# Side-chain changes in an antibody Fv designed against KhpA

The target was the RNA-binding protein KhpA: MTDQHLEDLIVHIVTPLVDHPDDIRVIREETDQKIALRLSVHKSDTGKVIGKQGRTAKAIRTAVFAAGVQSSKKVQFEIFD

The starting antibody Fv was: VH: QVQLVQSGAEVKKPGSSVKVSCKASGGPFLIVMDSWVRQAPGQGLEYLGWILFNFGFTKYNEKFKGRVTITADKSTSTAYMELSSLRSEDTAVYYCARNVESDDDDVDYLDYWGQGTMVTVSS VL: DVVMTQSPLSLPVTLGQPASISCRSSQSLLDFDGEYSLYWFQQRPGQSPRRLIYKASNRDSGVPDRFSGSGSGTDFTLKISRVEAEDVGVYYCMQSLQGSITFGQGTKLEIK

Folding the sequences together gives this model.
């Protein structure tokens, strides 16, 4: 884990889920205490990333939180439409 | 429904290595986290590490300081845990456990458990 | 590292009576989503562990409703309203805050 950027992990997970991988955007906002990651995708792909009853989004969030455990900062993850 | 079937019991000498396999049925699932937990005779549960199966991302318990390596083979749906430089205190039952988040509701960490693999380290 | 402390470590109970197991963490288990990363497991003699409770208070499918979890912050409790013979085993709490997994020492429940 230790060398992998969280943005790269998010792109890696999301790429097989979407029809428009070139539109994947991950915005990182970092302070001394937290890392906030915001994902956007093509609007036709939003549902694929969220998944039925939000299950896919929750799974992605869980993976991102787990990957961020080496940081002393709190990790936040949101999906933008 | 997920089932985890682990490889059979092993007897090892100090200083050698052991590699335990954990084959999953069910799926396919995109987000799969396989954890490894051990239990020495009469003792509690001790976490070893986990792997994000389809992506190769791992986290290890620092207590083991590089003696644990967790890998995954997507083509056989099998995760592996290798423990090197074995000592007598590594004698334990080794469990794999999995959470799957692509199909079911809010179920989280260590939802499904394998049957355990007894590893005995003796001269 | 988050330290998880269970009490009691040994819990003899009369059949049909309630049982209560405490788990205390060295820091708050509140995660980003406002949920507690606290889990309860049961290990019957000779068996693999089985998850009972996730996110402090949510009962897994197939777990009898006599099991309940509660708590917040650093203090959590597993309750069994009426102990049955099949409840014999060791119970563990676990935290997974930010993917760092730690188990409590275990509580051995037995029928006296």
């Amino acid at each position: 884990m230790t060398d992998q950027h969280l943005e790269d992990l998010i792109v890696h997970i999301v790429t097989p889920l979407v029809d428009h991988p070139d539109d994947i955007r991950v915005i990182r906002e970092e302070t001394d205490q937290k890392i906030a990651l915001r994902l956007s995708v093509h609007k036709s792909d939003t549902g694929k990333v969220i998944g039925k009853q939000g299950r896919t989004a929750k799974a992605i969030r869980t993976a991102v939180f787990a990957a961020g455990v080496q940081s002393s900062k709190k990790v936040q993850f949101e999906i933008f439409d | 429904q997920v089932q985890l079937v682990q490889s059979g019991a092993e007897v090892k000498k100090p200083g050698s290595s052991v590699k335990v396999s954990c084959k999953a049925s069910g799926g396919p699932f995109l987000i799969v986290m396989d954890s490894w937990v051990r239990q020495a005779p009469g003792q509690g549960l001790e976490y070893l590490g986990w792997i994000l199966f389809n992506f190769g991302f791992t986290k290890y318990n620092e207590k083991f300081k590089g003696r644990v390596t967790i890998t995954a083979d997507k083509s056989t749906s099998t995760a592996y845990m290798e423990l090197s430089s074995l000592r007598s205190e590594d004698t334990a039952v080794y469990y794999c456990a999995r959470n799957v988040e692509s199909d079911d509701d809010d179920v989280d960490y260590l939802d499904y458990w394998g049957q355990g693999t007894m590893v005995t380290v003796s001269s | 590292d988050v330290v998880m402390t269970q009490s009691p470590l040994s819990l003899p109970v009369t059949l049909g009576q309630p049982a209560s197991i405490s788990c205390r963490s060295s820091q708050s288990l509140l995660d980003f989503d406002g949920e507690y990363s606290l889990y309860w497991f049961q290990q019957r003699p000779g068996q693999s562990p089985r998850r009972l409770i996730y996110k402090a208070s949510n009962r897994d499918s197939g777990v009898p409703d006599r099991f309940s979890g509660s708590g917040s912050g650093t203090d959590f409790t597993l309750k069994i309203s009426r102990v049955e013979a099949e409840d014999v085993g060791v119970y563990y709490c676990m935290q997974s805050l930010q993917g760092s997994i730690t188990f409590g020492q275990g509580t051995k429940l037995e029928i006296k």

The Fv sat on a largely helical face of KhpA. Heavy-chain CDR-H1 and CDR-H2 covered a nonpolar patch including target Ile13, Leu17, Ala59, Ala63 and Ala66, while light-chain CDR-L1 reached target Arg61, Phe65 and Gln76.

All structures and binding effects described here were computed, and none was measured. Numbering runs sequentially along each chain rather than following an antibody scheme, and "the template" means the best design at the time of each trial.

## Trial 1: heavy-chain Glu101→Leu

Heavy-chain Glu101→Leu was expected to help, and it entered the template. In CDR-H3, the glutamate had rested against target Ala59, whereas leucine lay against target Thr62. A nonpolar side chain probably suited these small helical residues better than a partly buried charge. The gain came despite the loss of a backbone hydrogen bond from heavy-chain Asp103 to target Arg55.

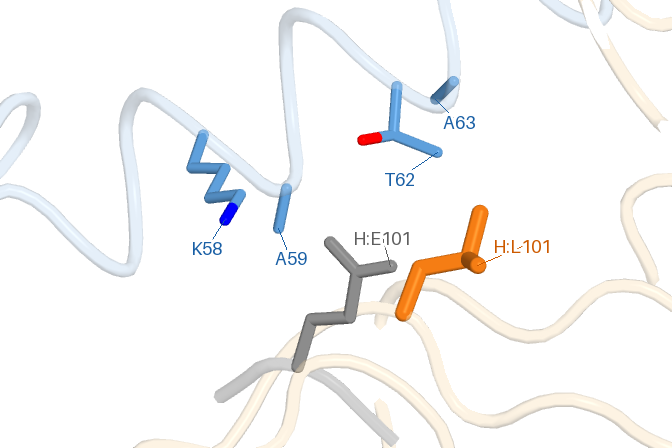
Heavy-chain Glu101→Leu, with the old side chain gray, the new one orange, and target Lys58, Ala59, Thr62 and Ala63 blue. Only one of the repeated predictions is pictured each time, with dashes for its possible hydrogen bonds; the text counts only contacts that most of the models share.

## Trial 2: light-chain Phe32→Tyr

Light-chain Phe32→Tyr made little predicted difference, so the template stood. The CDR-L1 phenylalanine had touched target Phe65, Lys74 and Gln76, while tyrosine met target Arg61 and Phe65. The added hydroxyl apparently brought no net benefit.

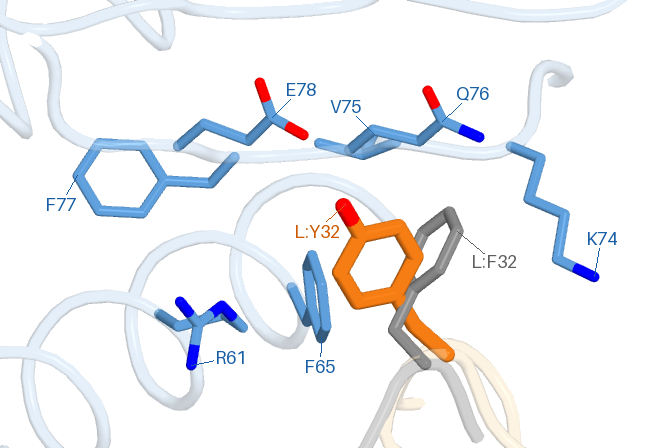
Light-chain Phe32→Tyr beside target Arg61, Phe65, Lys74 and Gln76.

## Trial 3: heavy-chain Phe55→Ser

Heavy-chain Phe55→Ser was expected to hurt badly and was discarded. The CDR-H2 ring had covered target Leu9, His12 and Ile13, and with serine the Fv could no longer be placed reliably. A small polar group presumably could not replace that broad hydrophobic contact with the helix.

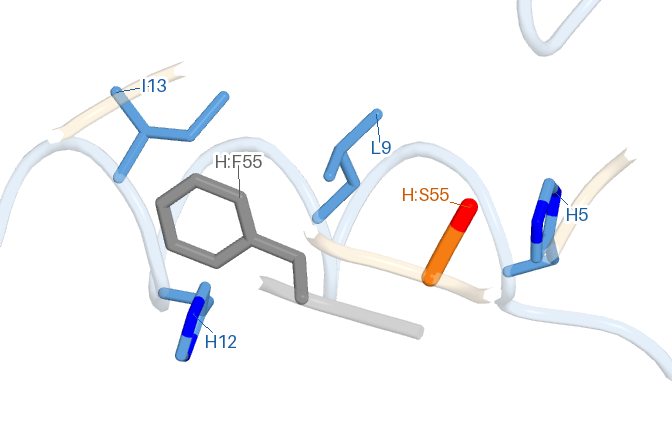
Heavy-chain Phe55→Ser near target Leu9, His12 and Ile13.

## Trial 4: heavy-chain Ile31→Phe and light-chain Glu35→Leu

Together, heavy-chain Ile31→Phe and light-chain Glu35→Leu were expected to hurt, and neither was kept. The CDR-H1 isoleucine had nestled among target Ile13, Ala59 and Ile60, and the CDR-L1 glutamate had formed a salt bridge with target Lys58. The variant's placement was uncertain. Crowding by the ring, loss of the charge pair, or both could have been responsible.

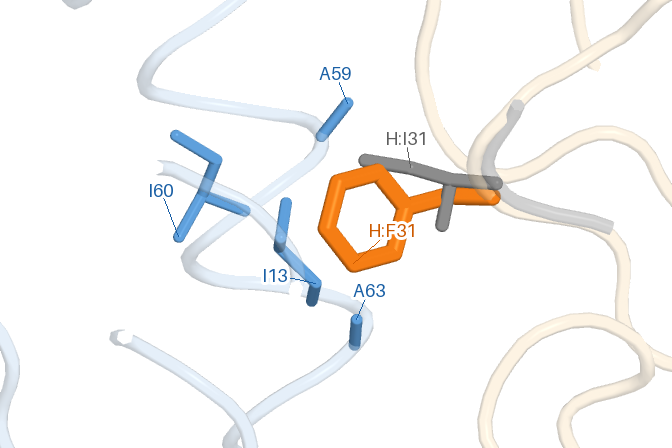
Heavy-chain Ile31→Phe, with the variant laid onto the earlier pose, among target Ile13, Ala59, Ile60 and Ala63.

## Trial 5: heavy-chain Ser102→Met

Predicted binding hardly moved with heavy-chain Ser102→Met, which was not retained. The CDR-H3 serine had grazed target Ala59. Methionine reached target Thr56, but heavy-chain Phe55 lost contact with target Leu9, so gain and loss may have cancelled.

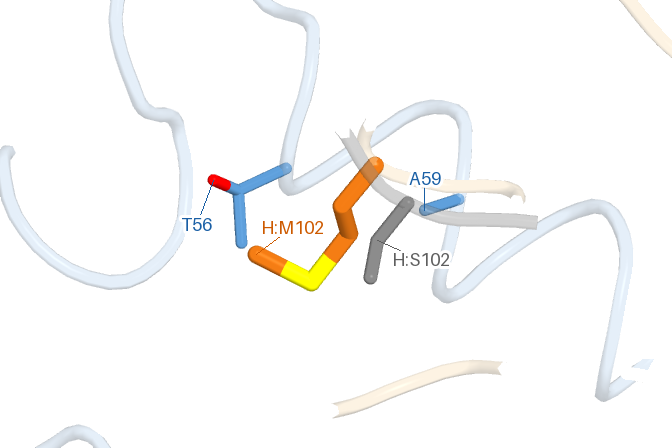
Heavy-chain Ser102→Met beside target Thr56 and Ala59.

## Trial 6: heavy-chain Asp105→Gln and Tyr109→Ile

The heavy-chain pair Asp105→Gln and Tyr109→Ile, both in CDR-H3, was expected to hurt and was dropped. The aspartate's backbone had hydrogen-bonded to target Arg55, which glutamine only brushed. The tyrosine had lightly touched target Thr62, while isoleucine found no lasting partner. The loop's shape may have suffered, though neither change was tested alone.

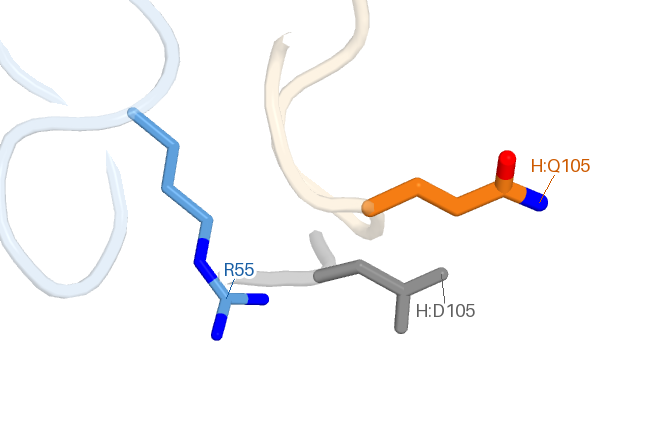
Heavy-chain Asp105→Gln near target Arg55.

## Trial 7: heavy-chain Leu52→Val and light-chain Asp33→Pro

Combining heavy-chain Leu52→Val with light-chain Asp33→Pro was expected to hurt severely, leaving the template unchanged. The CDR-H2 leucine had contacted target Leu9, and the CDR-L1 aspartate had made a salt bridge with target Arg61. No dependable arrangement emerged for the variant. Valine has less reach, and proline removes the charge while constraining the backbone, so either could have mattered.

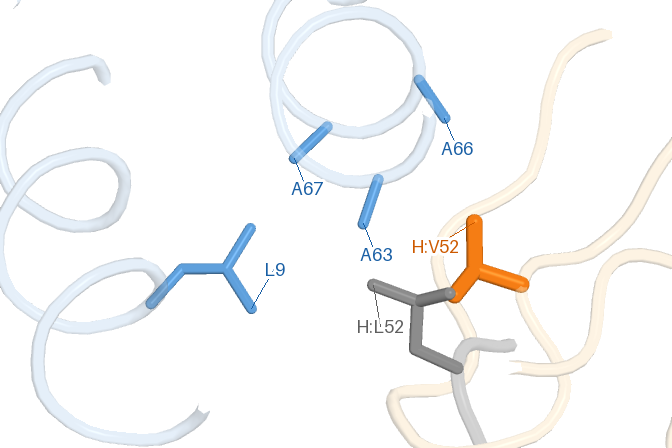
Heavy-chain Leu52→Val among target Leu9, Ala63, Ala66 and Ala67.

## Trial 8: heavy-chain Leu110→Met and light-chain Phe32→Tyr

Heavy-chain Leu110→Met with light-chain Phe32→Tyr was expected to help, and both were carried forward. The tyrosine kept the contact with target Gln76, gave up target Phe65 and Lys74, and hydrogen-bonded to target Lys34. Heavy-chain Lys59 gained a hydrogen bond to the backbone of target Ala67, while heavy-chain Phe55 lost target Leu9.

Neither residue at heavy-chain position 110, in CDR-H3, steadily touched KhpA. Since the tyrosine alone had been neutral, methionine may have acted indirectly, by itself or in concert with it.

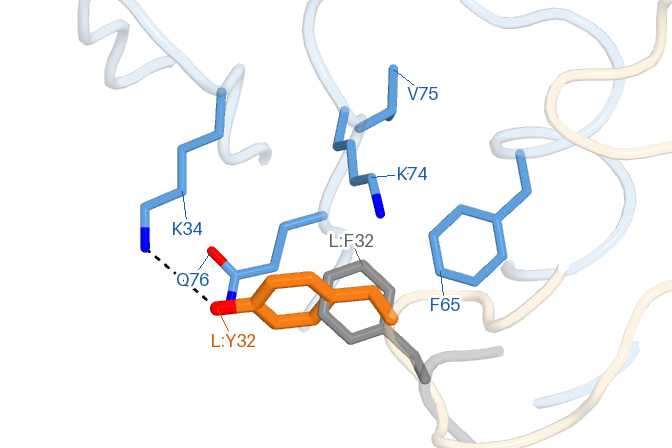
Light-chain Phe32→Tyr with target Lys34, Phe65, Lys74 and Gln76.

## Trial 9: heavy-chain Phe55→Tyr and Leu101→Glu

Heavy-chain Phe55→Tyr and Leu101→Glu were jointly expected to hurt a great deal and were rejected. The phenylalanine had lain on target His12 and Ile13, and the leucine on target Ala59, Thr62 and Ala63. The variant could not be positioned with confidence. Both changes brought polarity to largely nonpolar contacts, a plausible cost. The glutamate reversed the favorable change of trial 1, but the hydroxyl's share remained unknown.

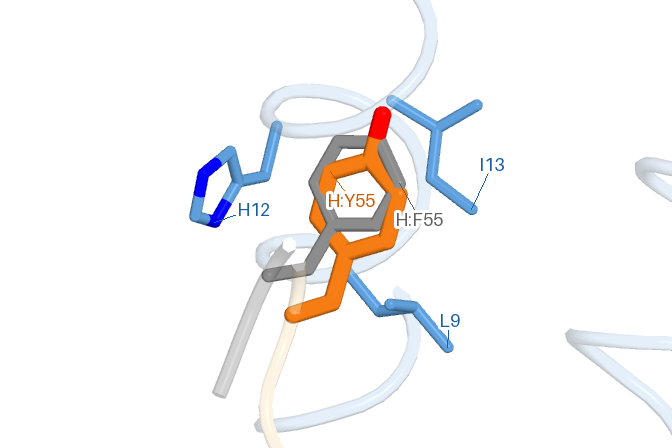
Heavy-chain Phe55→Tyr beside target Leu9, His12 and Ile13.

## Trial 10: light-chain Ser100→Arg

Expected to help, light-chain Ser100→Arg joined the template. The CDR-L3 serine had made no consistent contact, whereas arginine hydrogen-bonded to the backbone of target Val69. Its length probably brought a donor within reach of this target loop.

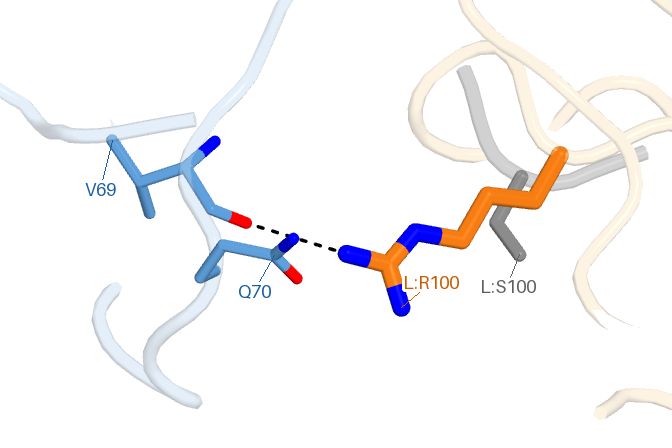
Light-chain Ser100→Arg near target Val69 and Gln70.

## Trial 11: heavy-chain Asp108→Pro

Heavy-chain Asp108→Pro was predicted to be roughly neutral and was left out. Neither residue at this CDR-H3 position held on to KhpA. Heavy-chain Leu52 lost its contact with target Ala63, at no evident cost.

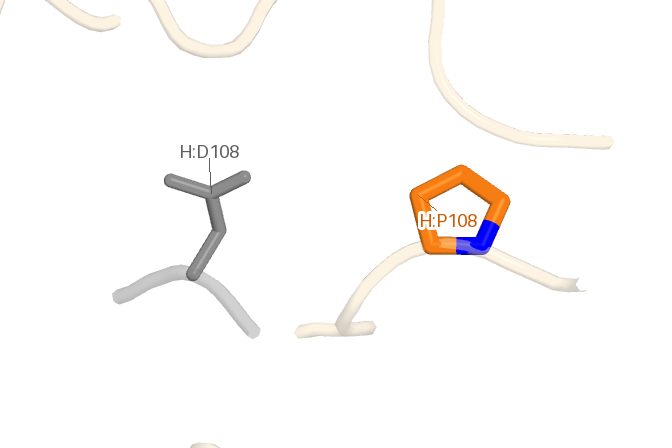
Heavy-chain Asp108→Pro, with the old binder laid onto the new pose and no target residue close enough to draw.

## Trial 12: heavy-chain Ile31→Val and light-chain Gln98→Trp

Pairing heavy-chain Ile31→Val with light-chain Gln98→Trp was expected to hurt greatly, so both were set aside. Valine kept target Ala59 but exchanged target Ile13 and Ile60 for Thr62. In CDR-L3, the glutamine had skimmed target Phe65 and Ala66, while tryptophan lay against target Gln70 and Ser72.

The Fv shifted, heavy-chain Lys59 lost its hydrogen bond to the backbone of target Ala66, and heavy-chain Leu101 left target Ala63. Either the shorter valine or the bulky indole might have unseated it.

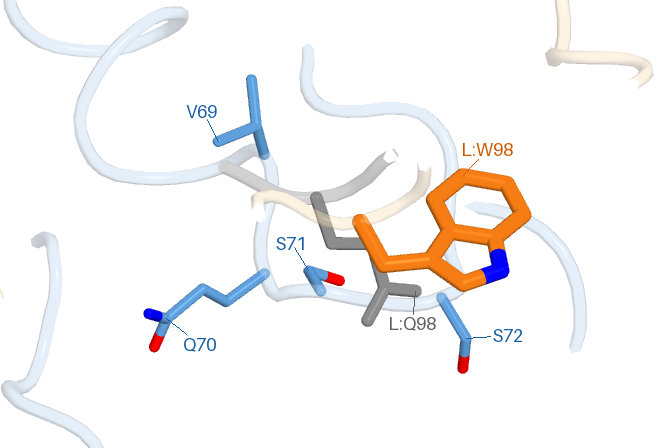
Light-chain Gln98→Trp, with the old binder laid onto the new pose, beside target Val69, Gln70, Ser71 and Ser72.

## Trial 13: heavy-chain Val107→Gly and light-chain Tyr32→Gly

Heavy-chain Val107→Gly and light-chain Tyr32→Gly were together expected to help, giving a new template. The CDR-H3 position lost its faint contact with target Thr62. In CDR-L1, the tyrosine's packing against target Gln76 gave way to glancing contacts with target Phe65 and the Lys74–Gln76 strand.

The gains lay elsewhere. Heavy-chain Asp106 formed a salt bridge with target Lys58, light-chain Asp31 met target Phe65, and light-chain Gln98 met target Gly68. Less bulk and freer backbones may have let the loops settle, though neither glycine could be credited separately.

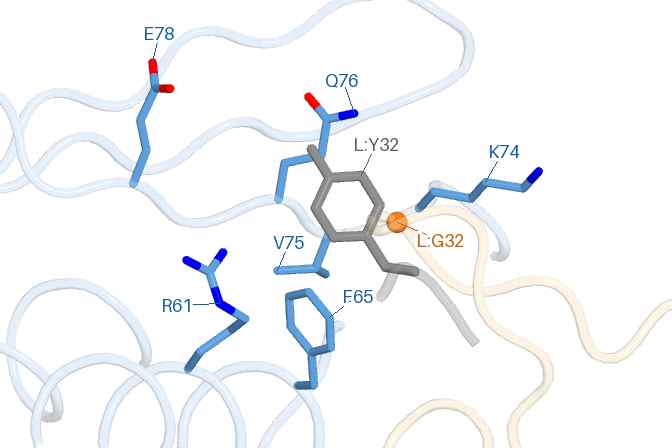
Light-chain Tyr32→Gly near target Phe65, Lys74, Val75 and Gln76.

## Trial 14: heavy-chain Asp105→Ser

No appreciable effect was expected from heavy-chain Asp105→Ser, and it was not adopted. By then the CDR-H3 aspartate only grazed target Arg55, so serine's lack of a stable contact probably cost little.

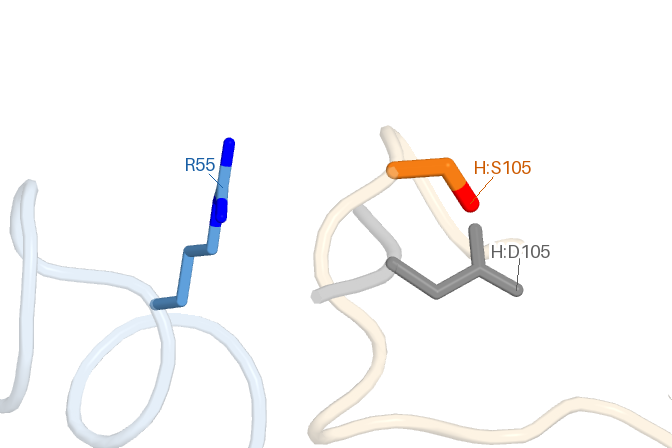
Heavy-chain Asp105→Ser beside target Arg55.

## Trial 15: heavy-chain Met33→Pro

Heavy-chain Met33→Pro was expected to hurt sharply and was discarded. The CDR-H1 methionine had only brushed target Ala66, and proline made no persistent contact. Yet heavy-chain Leu101 lost target Thr62, light-chain Asp31 lost target Phe65, and light-chain Gln98 lost its hydrogen bond to the backbone of target Ser71. Such scattered losses suggested that proline disturbed the structure supporting the binding loops.

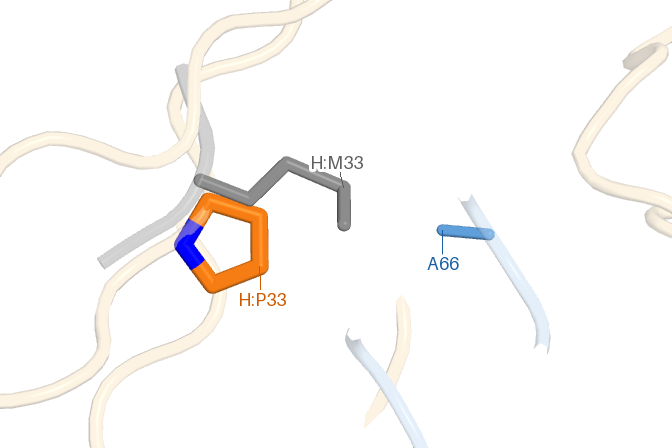
Heavy-chain Met33→Pro near target Ala66.

## The final design

The best design overall was the template from trial 13: VH: QVQLVQSGAEVKKPGSSVKVSCKASGGPFLIVMDSWVRQAPGQGLEYLGWILFNFGFTKYNEKFKGRVTITADKSTSTAYMELSSLRSEDTAVYYCARNVLSDDDDGDYMDYWGQGTMVTVSS VL: DVVMTQSPLSLPVTLGQPASISCRSSQSLLDGDGEYSLYWFQQRPGQSPRRLIYKASNRDSGVPDRFSGSGSGTDFTLKISRVEAEDVGVYYCMQSLQGRITFGQGTKLEIK

It carried heavy-chain Glu101→Leu, Val107→Gly and Leu110→Met, with light-chain Phe32→Gly (by way of tyrosine) and Ser100→Arg. Its predicted binding was far better than that of the starting Fv, and its interface was modelled with confidence.

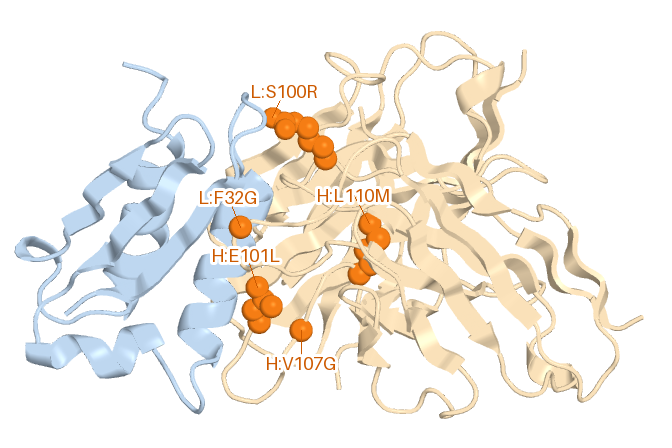
The whole final complex, with the target pale blue, the binder pale orange and side chains that differ from the start as orange spheres.

## What KhpA wanted from a binder

The predictions favored a hydrophobic center against the target helices. Heavy-chain Leu30, Ile31, Leu52 and Leu101 supplied aliphatic contacts. Among the aromatic rings, heavy-chain Phe55 covered target His12 and Ile13, while heavy-chain Trp50 and Phe57 lay around target Ala67.

Around that center, they favored matched polar groups. Acidic heavy-chain Asp106 and light-chain Asp33 paired with target Lys58 and Arg61, respectively, and heavy-chain Asp103 hydrogen-bonded to target Lys52 and Thr56. The long polar residues heavy-chain Lys59 and light-chain Gln98 and Arg100 hydrogen-bonded to the target backbone between Ala66 and Lys73. Glycines at heavy-chain 107 and light-chain 32 were favored as a pair.

The clearest things to avoid, by prediction, were serine at heavy-chain 55, proline at heavy-chain 33 and glutamate in place of heavy-chain Leu101. Resizing heavy-chain Ile31 or Leu52, removing the charge of light-chain Asp33 or Glu35, and enlarging light-chain Gln98 were also disfavored, but only in paired changes, so their individual costs remained uncertain.